Target, an ORF6N domain-containing protein from Mucilaginibacter: MPSPQTLINLLTGKVFKIRGQVVVFDFDAAALYEVNIAVLHKAVTKHSQRFPNDFMFWLTPEEWQEIAEQISPGLSKTKLLPPLAFTNGGLFMLSSVLKGPRAAQVSVLIIESLFSYKKIIDTNR

Starting binder, a 126-residue nanobody (VHH): QVQLVETGGGLVQPGGSLRLSCTASGFTVSKYLMNWVRQAPGKGLEWLSGIQWGNGVTYYADSVKGRFTISRDNAKNTLYLQMNSLQPDDTAVYFCAKSPDGGYYGDSPLDNIDYWGQGTQVTVSS

Backbone model:
Amino acid sequence: MPSPQTLINLLTGKVFKIRGQVVVFDFDAAALYEVNIAVLHKAVTKHSQRFPNDFMFWLTPEEWQEIAEQISPGLSKTKLLPPLAFTNGGLFMLSSVLKGPRAAQVSVLIIESLFSYKKIIDTNR
Amino acid sequence: QVQLVETGGGLVQPGGSLRLSCTASGFTVSKYLMNWVRQAPGKGLEWLSGIQWGNGVTYYADSVKGRFTISRDNAKNTLYLQMNSLQPDDTAVYFCAKSPDGGYYGDSPLDNIDYWGQGTQVTVSS
């Protein structure tokens, strides 16, 4: 198996802070898991019991207006509706509801990062 | 058997208010993106407003922002549109519309609708 990239490397420039939460948007989560965004949305709604409010939430139009222009000019025009945001818990939970070998790969990357990530969070308190 | 039944349409004077209701059956309103759409005489469909599943974030077309308010009552499985400051160009048939499970947003909200109500007529005239 080739040496996998770390989760940090895969999510570079794709992590945002919204409402005091560190999040990844649905289009970047879908890219990470290598699934169509429609497939991601269906899996989440089908398994809604696994996604409490502190795992995911929709951005408001106001939040999206600000963030989209930071990502790239005109993005709010090409993506008319605000995205779904996943916290760390939500991003991991996606691995339990998505199918295929990529979901397994991503779950391993998240677990490996969790041991390092938790250490980083604990030292930054 | 998904059904959407709109009520509350009628004749209203300019500047007036009206509240539309959409009673849903065959599905739970709070689990789907729900929409209001209208069609004025001789014109195409115009998406007006939506309310998301989950935390219920609301969206509005610029033409109605500040005048219309979308809401839902999960106990009654009913979607509402409160329309204030109505003008003659708000005259249209108003439709309640459901987006599909796990709905995908393309270039337009109208591309993301799988079930429509029958519509209710709103006429704004003196």
């Amino acid at each position: 198996m080739p040496s996998p990239q770390t989760l940090i490397n895969l999510l570079t420039g794709k992590v945002f802070k919204i409402r005091g939460q560190v999040v990844v948007f649905d289009f970047d989560a879908a890219a990470l898991y290598e699934v169509n965004i429609a497939v991601l949305h269906k899996a989440v709604t089908k398994h809604s019991q696994r996604f409490p409010n502190d795992f995911m939430f929709w951005l408001t139009p106001e939040e999206w207006q600000e963030i989209a222009e930071q990502i790239s000019p005109g993005l709010s025009k090409t993506k008319l509706l605000p995205p779904l945001a996943f916290t760390n818990g939500g991003l991991f939970m996606l691995s339990s509801v998505l199918k295929g070998p990529r979901a397994a790969q991503v779950s391993v990357l998240i677990i490996e990062s969790l041991f390092s990530y938790k250490k980083i969070i604990d030292t930054n308190r | 058997q998904v059904q959407l039944v709109e009520t509350g349409g009628g004749l209203v004077q300019p500047g007036g208010s009206l509240r539309l209701s959409c009673t849903a059956s065959g599905f739970t309103v709070s689990k789907y993106l729900m929409n209001w759409v209208r069609q004025a005489p001789g014109k195409g469909l115009e998406w007006l407003s939506g309310i998301q599943w989950g935390n219920g974030v609301t969206y509005y077309a610029d033409s109605v922002k500040g005048r219309f308010t979308i809401s839902r009552d999960n106990a009654k499985n009913t979607l509402y549109l409160q329309m204030n400051s109505l003008q003659p160009d708000d005259t249209a048939v108003y439709f309640c519309a459901k987006s599909p499970d796990g709905g995908y947003y393309g270039d337009s909200p109208l591309d993301n609708i799988d079930y429509w109500g029958q519509g209710t007529q709103v006429t704004v005239s003196s």

The site centred on a target strand bearing W58, flanked by a helix carrying I37 and V44 and a loop carrying L81 and P82. In the binder's CDR2, Q52, W53, N55 and V57 gathered around target W58, while Y59 lay against the loop. In CDR3, Y104 met target I37 and Y105 met target L81. Numbering is sequential along each chain and follows no antibody scheme.

Structures and outcomes were computed rather than measured, with each mutation's effect inferred from how a model rated the interface.

## Candidate 1: Q52N

Q52N, when placed in the starting binder, shifted predicted binding unfavorably. Q52 had rested against target W58, and the mutant could not be placed reliably. Asparagine keeps the amide but is one methylene shorter, so reach may have mattered.

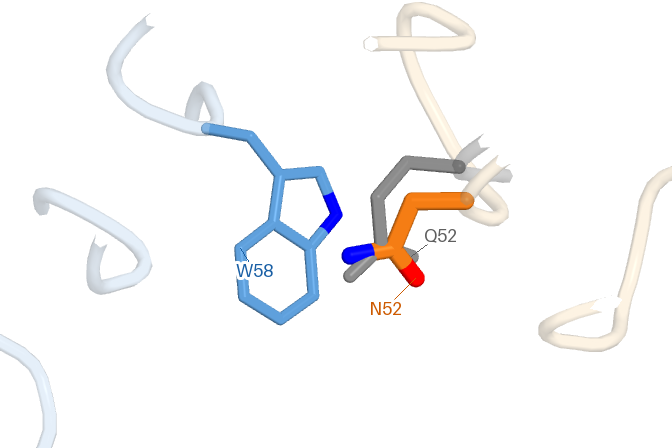
Q52N beside target W58, with the old side chain in gray, the new one in orange and the target in blue. The close-ups each come from a single predicted structure, whose polar contacts are dashed; the text counts only contacts that most of the models share.

## Candidate 2: N55L+D101L

The sequence containing N55L+D101L was predicted to bind more loosely. N55 had hydrogen-bonded to the backbone of target W58, whereas D101 in CDR3 only grazed target K42 and T45. No dependable pose emerged. A leucine side chain cannot make that hydrogen bond, although either mutation could have been responsible.

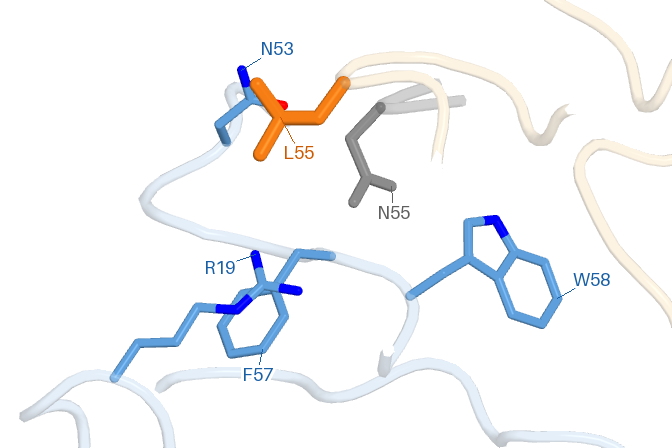
N55L with target R19, N53, F57 and W58.

## Candidate 3: W53I

W53I seemed to hurt modelled binding. W53 had lain against target V44, M56, W58 and L84, with a backbone hydrogen bond to W58. Isoleucine left the binder's placement uncertain, suggesting that a branched aliphatic group could not replace a flat ring on this hydrophobic patch.

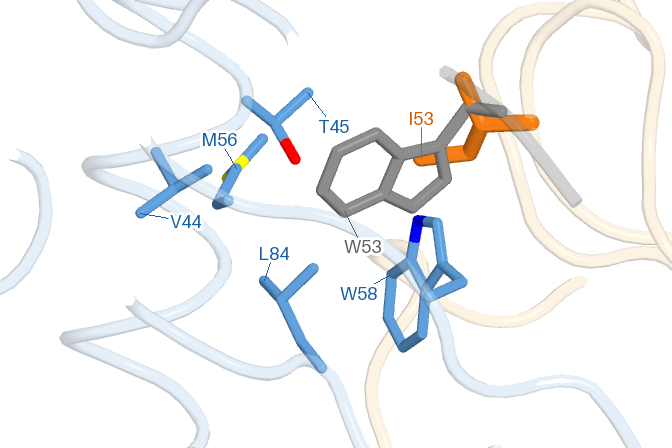
W53I with target V44, T45, M56, W58 and L84.

## Candidate 4: Y59V

The Y59V form was predicted to grip the target more tightly and became the running best. Valine kept tyrosine's contacts with target L81 and P82, and binder framework residue W47 now reached L81 too. The smaller nonpolar side chain may have let the target loop settle closer.

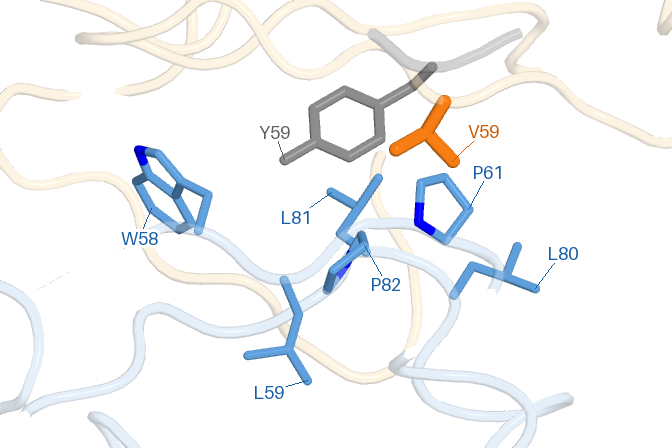
Y59V with target W58, L80, L81 and P82.

## Candidate 5: W53Y

W53Y, when placed in the running best, shifted computed binding favorably and was carried forward. In this background, W53 had also touched target H41 and T45. Tyrosine gave up target V44, M56 and L84, kept the other contacts and added a hydrogen bond to H41, while binder L33 gained target L81. A single ring may have fitted better between helix and strand.

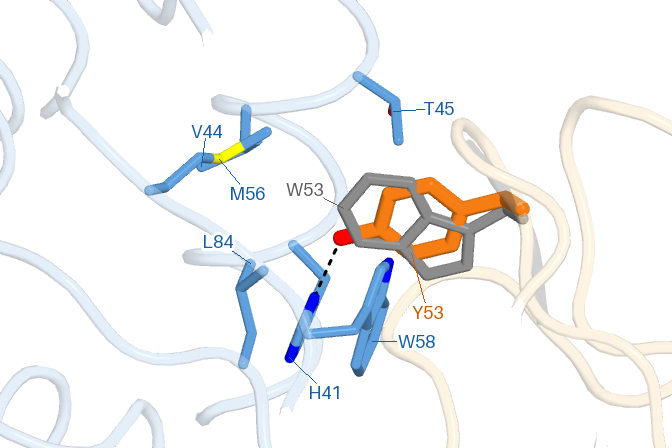
W53Y with target H41, V44, T45, M56, W58 and L84.

## Candidate 6: N55R+G106H

The sequence containing N55R+G106H bound more loosely in the model. R55 only brushed target N53, as asparagine had in the running best. In CDR3, G106 had skimmed target T78, whereas histidine leaned on target F27 and P83. Binder L33 lost target L81. The new packing brought no net benefit, and the cost could not be assigned to either mutation.

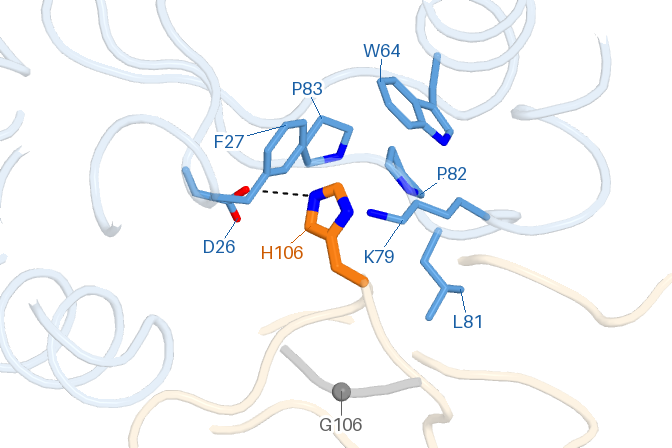
G106H near target F27, L81 and P83, with the old binder laid onto the new pose.

## Candidate 7: Y53L

Y53L seemed to hurt predicted binding severely. Tyrosine had contacted target H41, T45 and W58 and hydrogen-bonded to H41, but leucine yielded no trustworthy complex. Together with W53I, this pointed to a need for an aromatic ring rather than hydrophobicity alone.

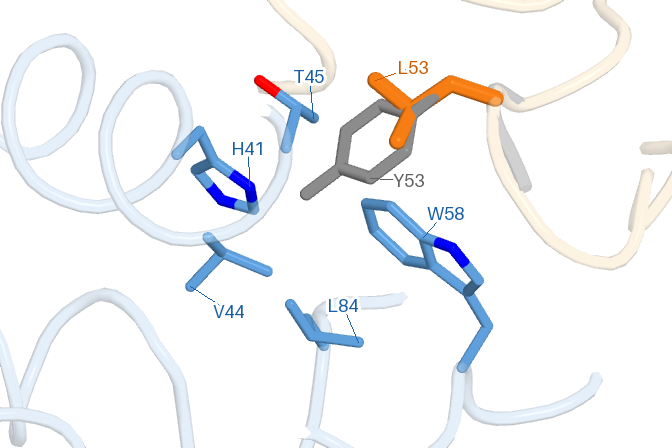
Y53L laid onto the earlier design's pose, with target H41, V44, T45, W58 and L84.

## Candidate 8: Q52W+Y104W

The Q52W+Y104W form was predicted to grip far less tightly. Q52 had contacted target W58, while Y104 had by now moved to target L81 and hydrogen-bonded to the L80 backbone. The mutant had no well-defined pose. Either indole may have been too bulky, but neither was examined alone.

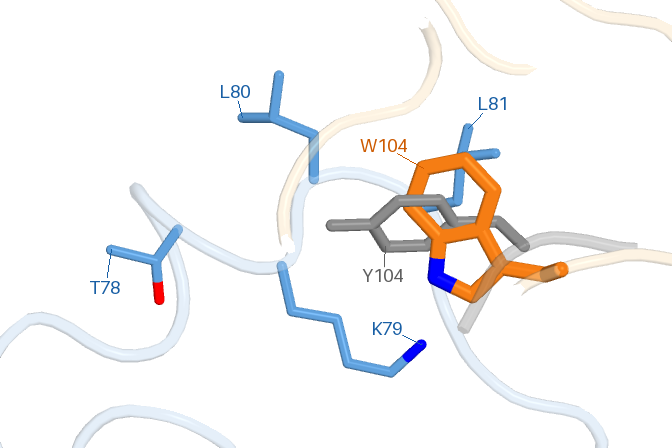
Y104W with target T78, K79, L80 and L81.

## Candidate 9: D101Y

D101Y, when placed in the running best, shifted modelled binding unfavorably. Aspartate's salt bridge with target K42 gave way to packing and hydrogen bonds at target T45 and K46, the bonds being to their backbone. Binder Y104 and Y105 gained contacts, but Y53 lost its packing against target H41 and T45, and binder L33 lost target L81. Losing the charge pair and disturbing Y53 may have outweighed the gains in this background.

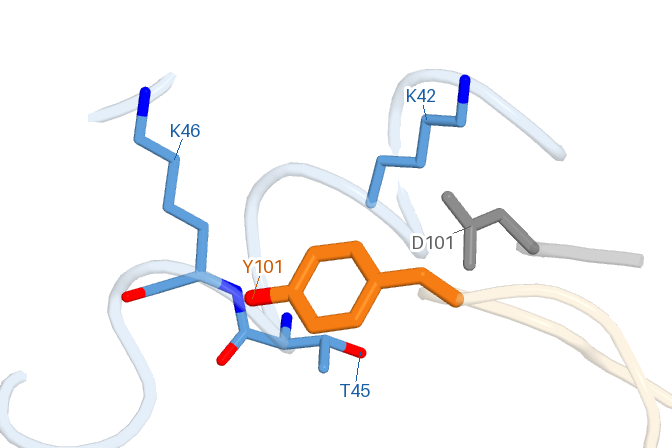
D101Y with target K42, T45 and K46.

## Candidate 10: Y53F+N55D

The sequence containing Y53F+N55D was predicted to bind more tightly and became the running best. Lacking the hydroxyl, F53 lost the hydrogen bond to target H41 but added target V44 and L84, nonpolar partners suited to a plain ring. D55 lay against target W58, whereas N55 had only grazed target N53.

The pose also shifted. Binder D101 moved its packing from target K42 to A38 and H41, and binder G102 formed a backbone hydrogen bond to H41. Binder V59 and Y104 left target L81. Neither mutation could be credited separately.

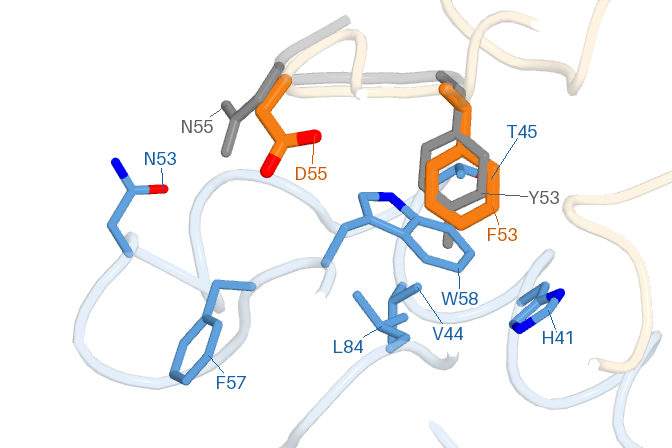
Y53F+N55D with target H41, V44, T45, N53, W58 and L84.

## Candidate 11: Y104L

Y104L seemed to hurt computed binding greatly. In the shifted pose, Y104 had covered target F27 and I37, and with leucine the model found no convincing arrangement. The smaller side chain may have given too little support to CDR3 while position 101 remained aspartate.

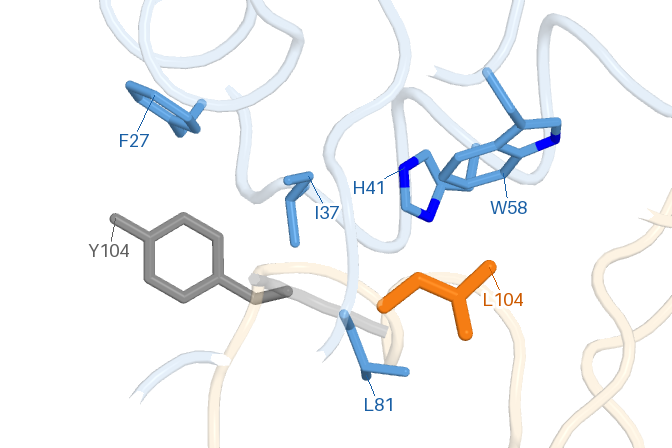
Y104L laid onto the earlier design's pose, with target F27, I37 and H41.

## Candidate 12: F53W+V57I

The F53W+V57I form was expected to grip far less tightly. W53 traded target H41 for M56, and I57 added target T60 to valine's contact with W58. The pose moved: binder V59 regained target L81, binder L33 lost it, and binder D101 lost target A38 and H41. The added bulk may have displaced the binder from the helix.

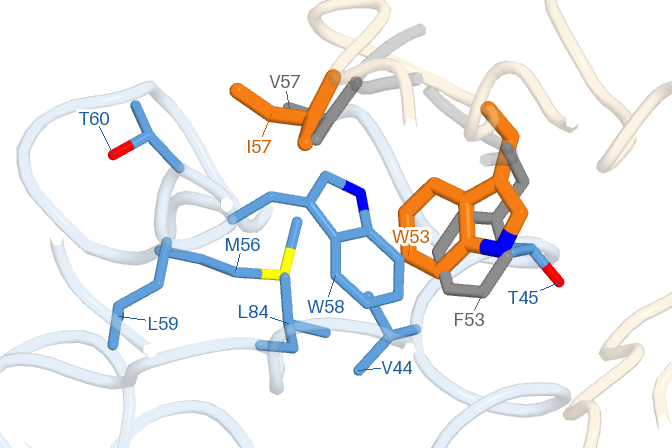
F53W+V57I with target V44, T45, M56, W58, T60 and L84.

## Candidate 13: D101Y+Y104L

D101Y+Y104L, when placed in the running best, shifted predicted binding favorably, and both mutations were carried forward. Y101 kept aspartate's contacts with target A38 and H41 and added I37. L104 retained target I37 but not F27, and binder L33 lost target L81.

Y104L alone had been strongly unfavorable in this same background, so D101Y reversed its effect. D101Y alone had also been unfavorable, though in the earlier pose, where it removed a salt bridge. Plausibly, the new ring restored aromatic packing near target I37 while leucine left room for it.

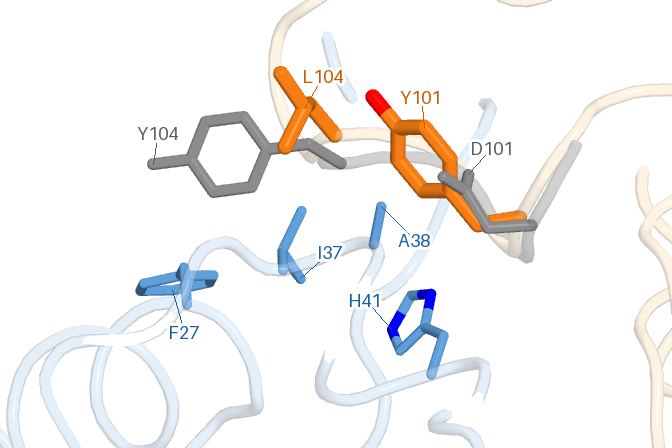
D101Y+Y104L with target F27, I37, A38 and H41.

## Candidate 14: P109V

The sequence containing P109V bound far more loosely in the model. Both side chains touched target L81 from CDR3. However, binder W47 slid from target L80 to L81, binder V59 lost L80, and binder Y101 lost target I37. Proline restricts the backbone and may have held CDR3 in a shape that supported those contacts.

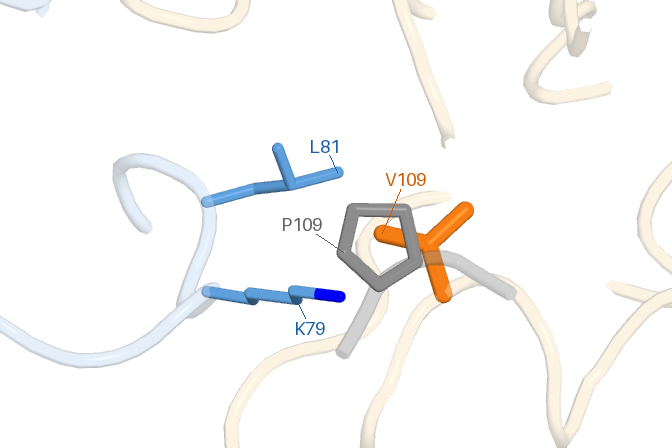
P109V with target K79 and L81.

## Candidate 15: F53Y+Y105L

F53Y+Y105L seemed to hurt predicted binding. Y53 hydrogen-bonded to target H41 but lost packing against H41 and L84. Y105 had nestled among target F27, W64 and L75, whereas leucine found no lasting partner. Contacts with target L80 were also lost, as was that of binder Y101 with target I37. Leucine may have been too short for the hydrophobic cluster, but its effect was not isolated.

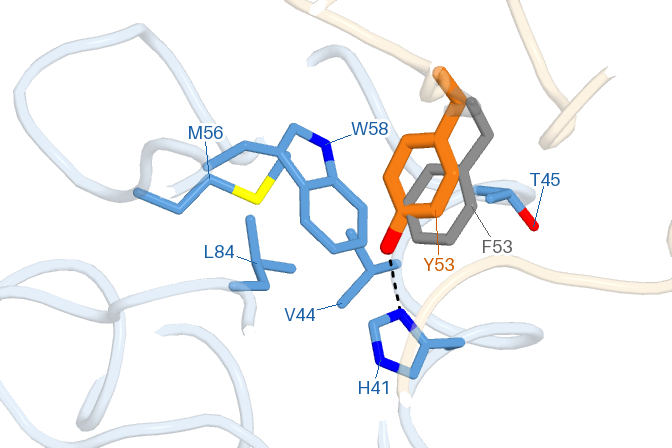
F53Y with target H41, V44, T45, M56, W58 and L84.

## Candidate 16: F53Y+D111E

The F53Y+D111E form was predicted to grip less tightly. Y53 again hydrogen-bonded to target H41, this time losing V44, T45 and L84. Neither acidic residue at CDR3 position 111 engaged the target consistently. Binder Y101 gained target K42, but binder D55 lost its hydrogen bond to the target W58 backbone and binder V59 lost target L80. Reduced CDR2 contact was a plausible cause, although an indirect effect of E111 remained possible.

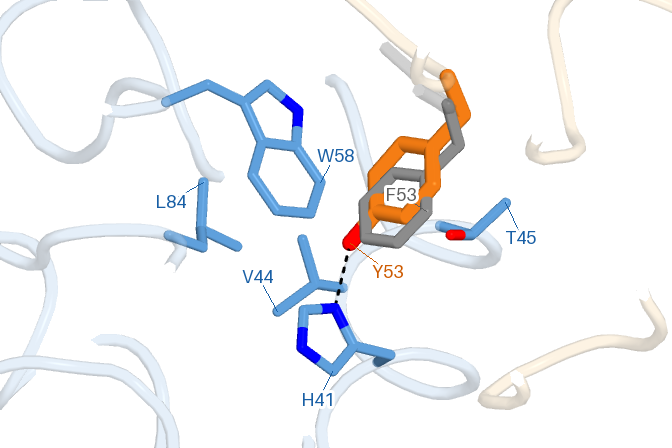
F53Y with target H41, V44, T45, W58 and L84.

## Candidate 17: F53W

F53W, when placed in the running best, shifted computed binding very unfavorably. Tryptophan kept all of phenylalanine's partners and added target M56 and a hydrogen bond to target H41, so the local contacts did not explain the result. Elsewhere, binder V59 lost target L80 and binder Y101 lost target I37, suggesting that the larger ring was accommodated at the expense of the wider interface.

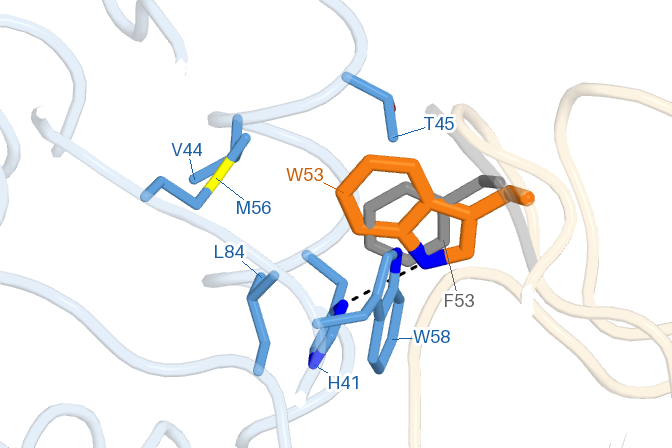
F53W with target H41, V44, T45, M56, W58 and L84.

## Candidate 18: F53Y+P109V

The sequence containing F53Y+P109V was predicted to bind more loosely. Y53 gained a hydrogen bond to target H41 and lost T45 and L84, while V109 kept proline's contact with target L81. Binder W47 gained target L81, and binder Y101 exchanged target I37 for K42. Binder V59 lost target L80, and binder G102 lost its bond to target H41. The decline was milder than with P109V alone, so F53Y could not be called harmful in every background.

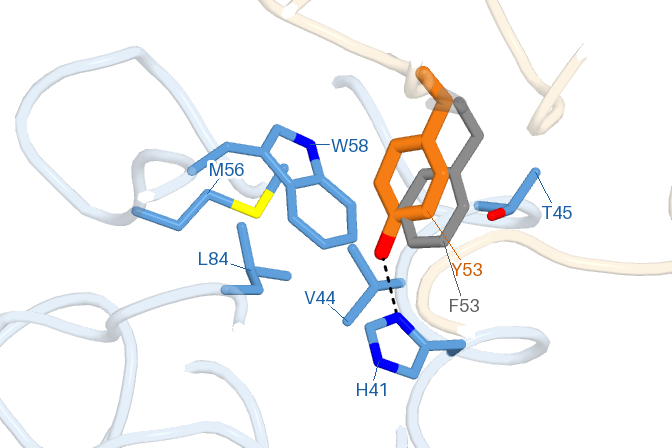
F53Y with target H41, V44, T45, M56, W58 and L84.

## Final design and target preferences

The overall best was candidate 13, which carried W53F+N55D+Y59V+D101Y+Y104L. It was predicted to bind far better than the starting nanobody, and its interface was modelled with confidence.

Final binder: QVQLVETGGGLVQPGGSLRLSCTASGFTVSKYLMNWVRQAPGKGLEWLSGIQFGDGVTVYADSVKGRFTISRDNAKNTLYLQMNSLQPDDTAVYFCAKSPYGGLYGDSPLDNIDYWGQGTQVTVSS

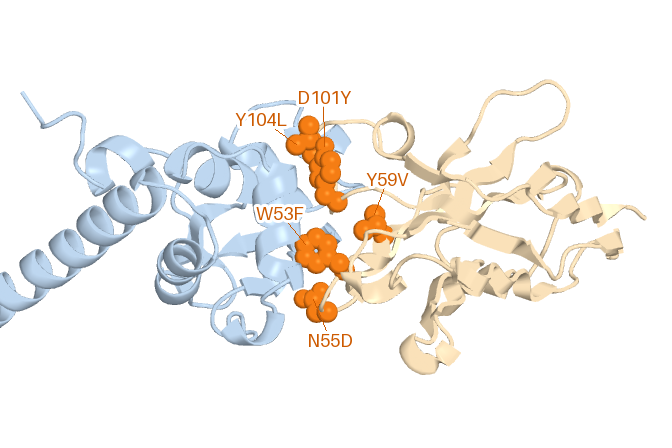
The whole final complex, with the target in pale blue, the binder in pale orange and side chains that differ from the start as orange spheres.

The predictions favored a CDR2 anchored by a single aromatic ring at position 53, set among target H41, V44, T45, W58 and L84, with a backbone hydrogen bond to W58. Phenylalanine served in the best design, though it was never compared with tyrosine in isolation. Binder Q52, D55 and V57 surrounded target W58, with D55 bonding to its backbone. Compact, nonpolar V59 and framework W47 met the target loop spanning L80 to P82.

In CDR3, the predictions favored aromatic Y101 paired with the smaller L104 at target I37, and a G102 backbone bond to target H41. They also favored keeping aromatic Y105 against target F27, W64 and L75, and rigid P109 beside target L81.

They argued against aliphatic residues or a return to tryptophan at binder position 53, shortening Q52, replacing P109 with valine, and introducing L104 without Y101. Additional local contacts were no guarantee of better predicted binding, particularly when contacts elsewhere were lost.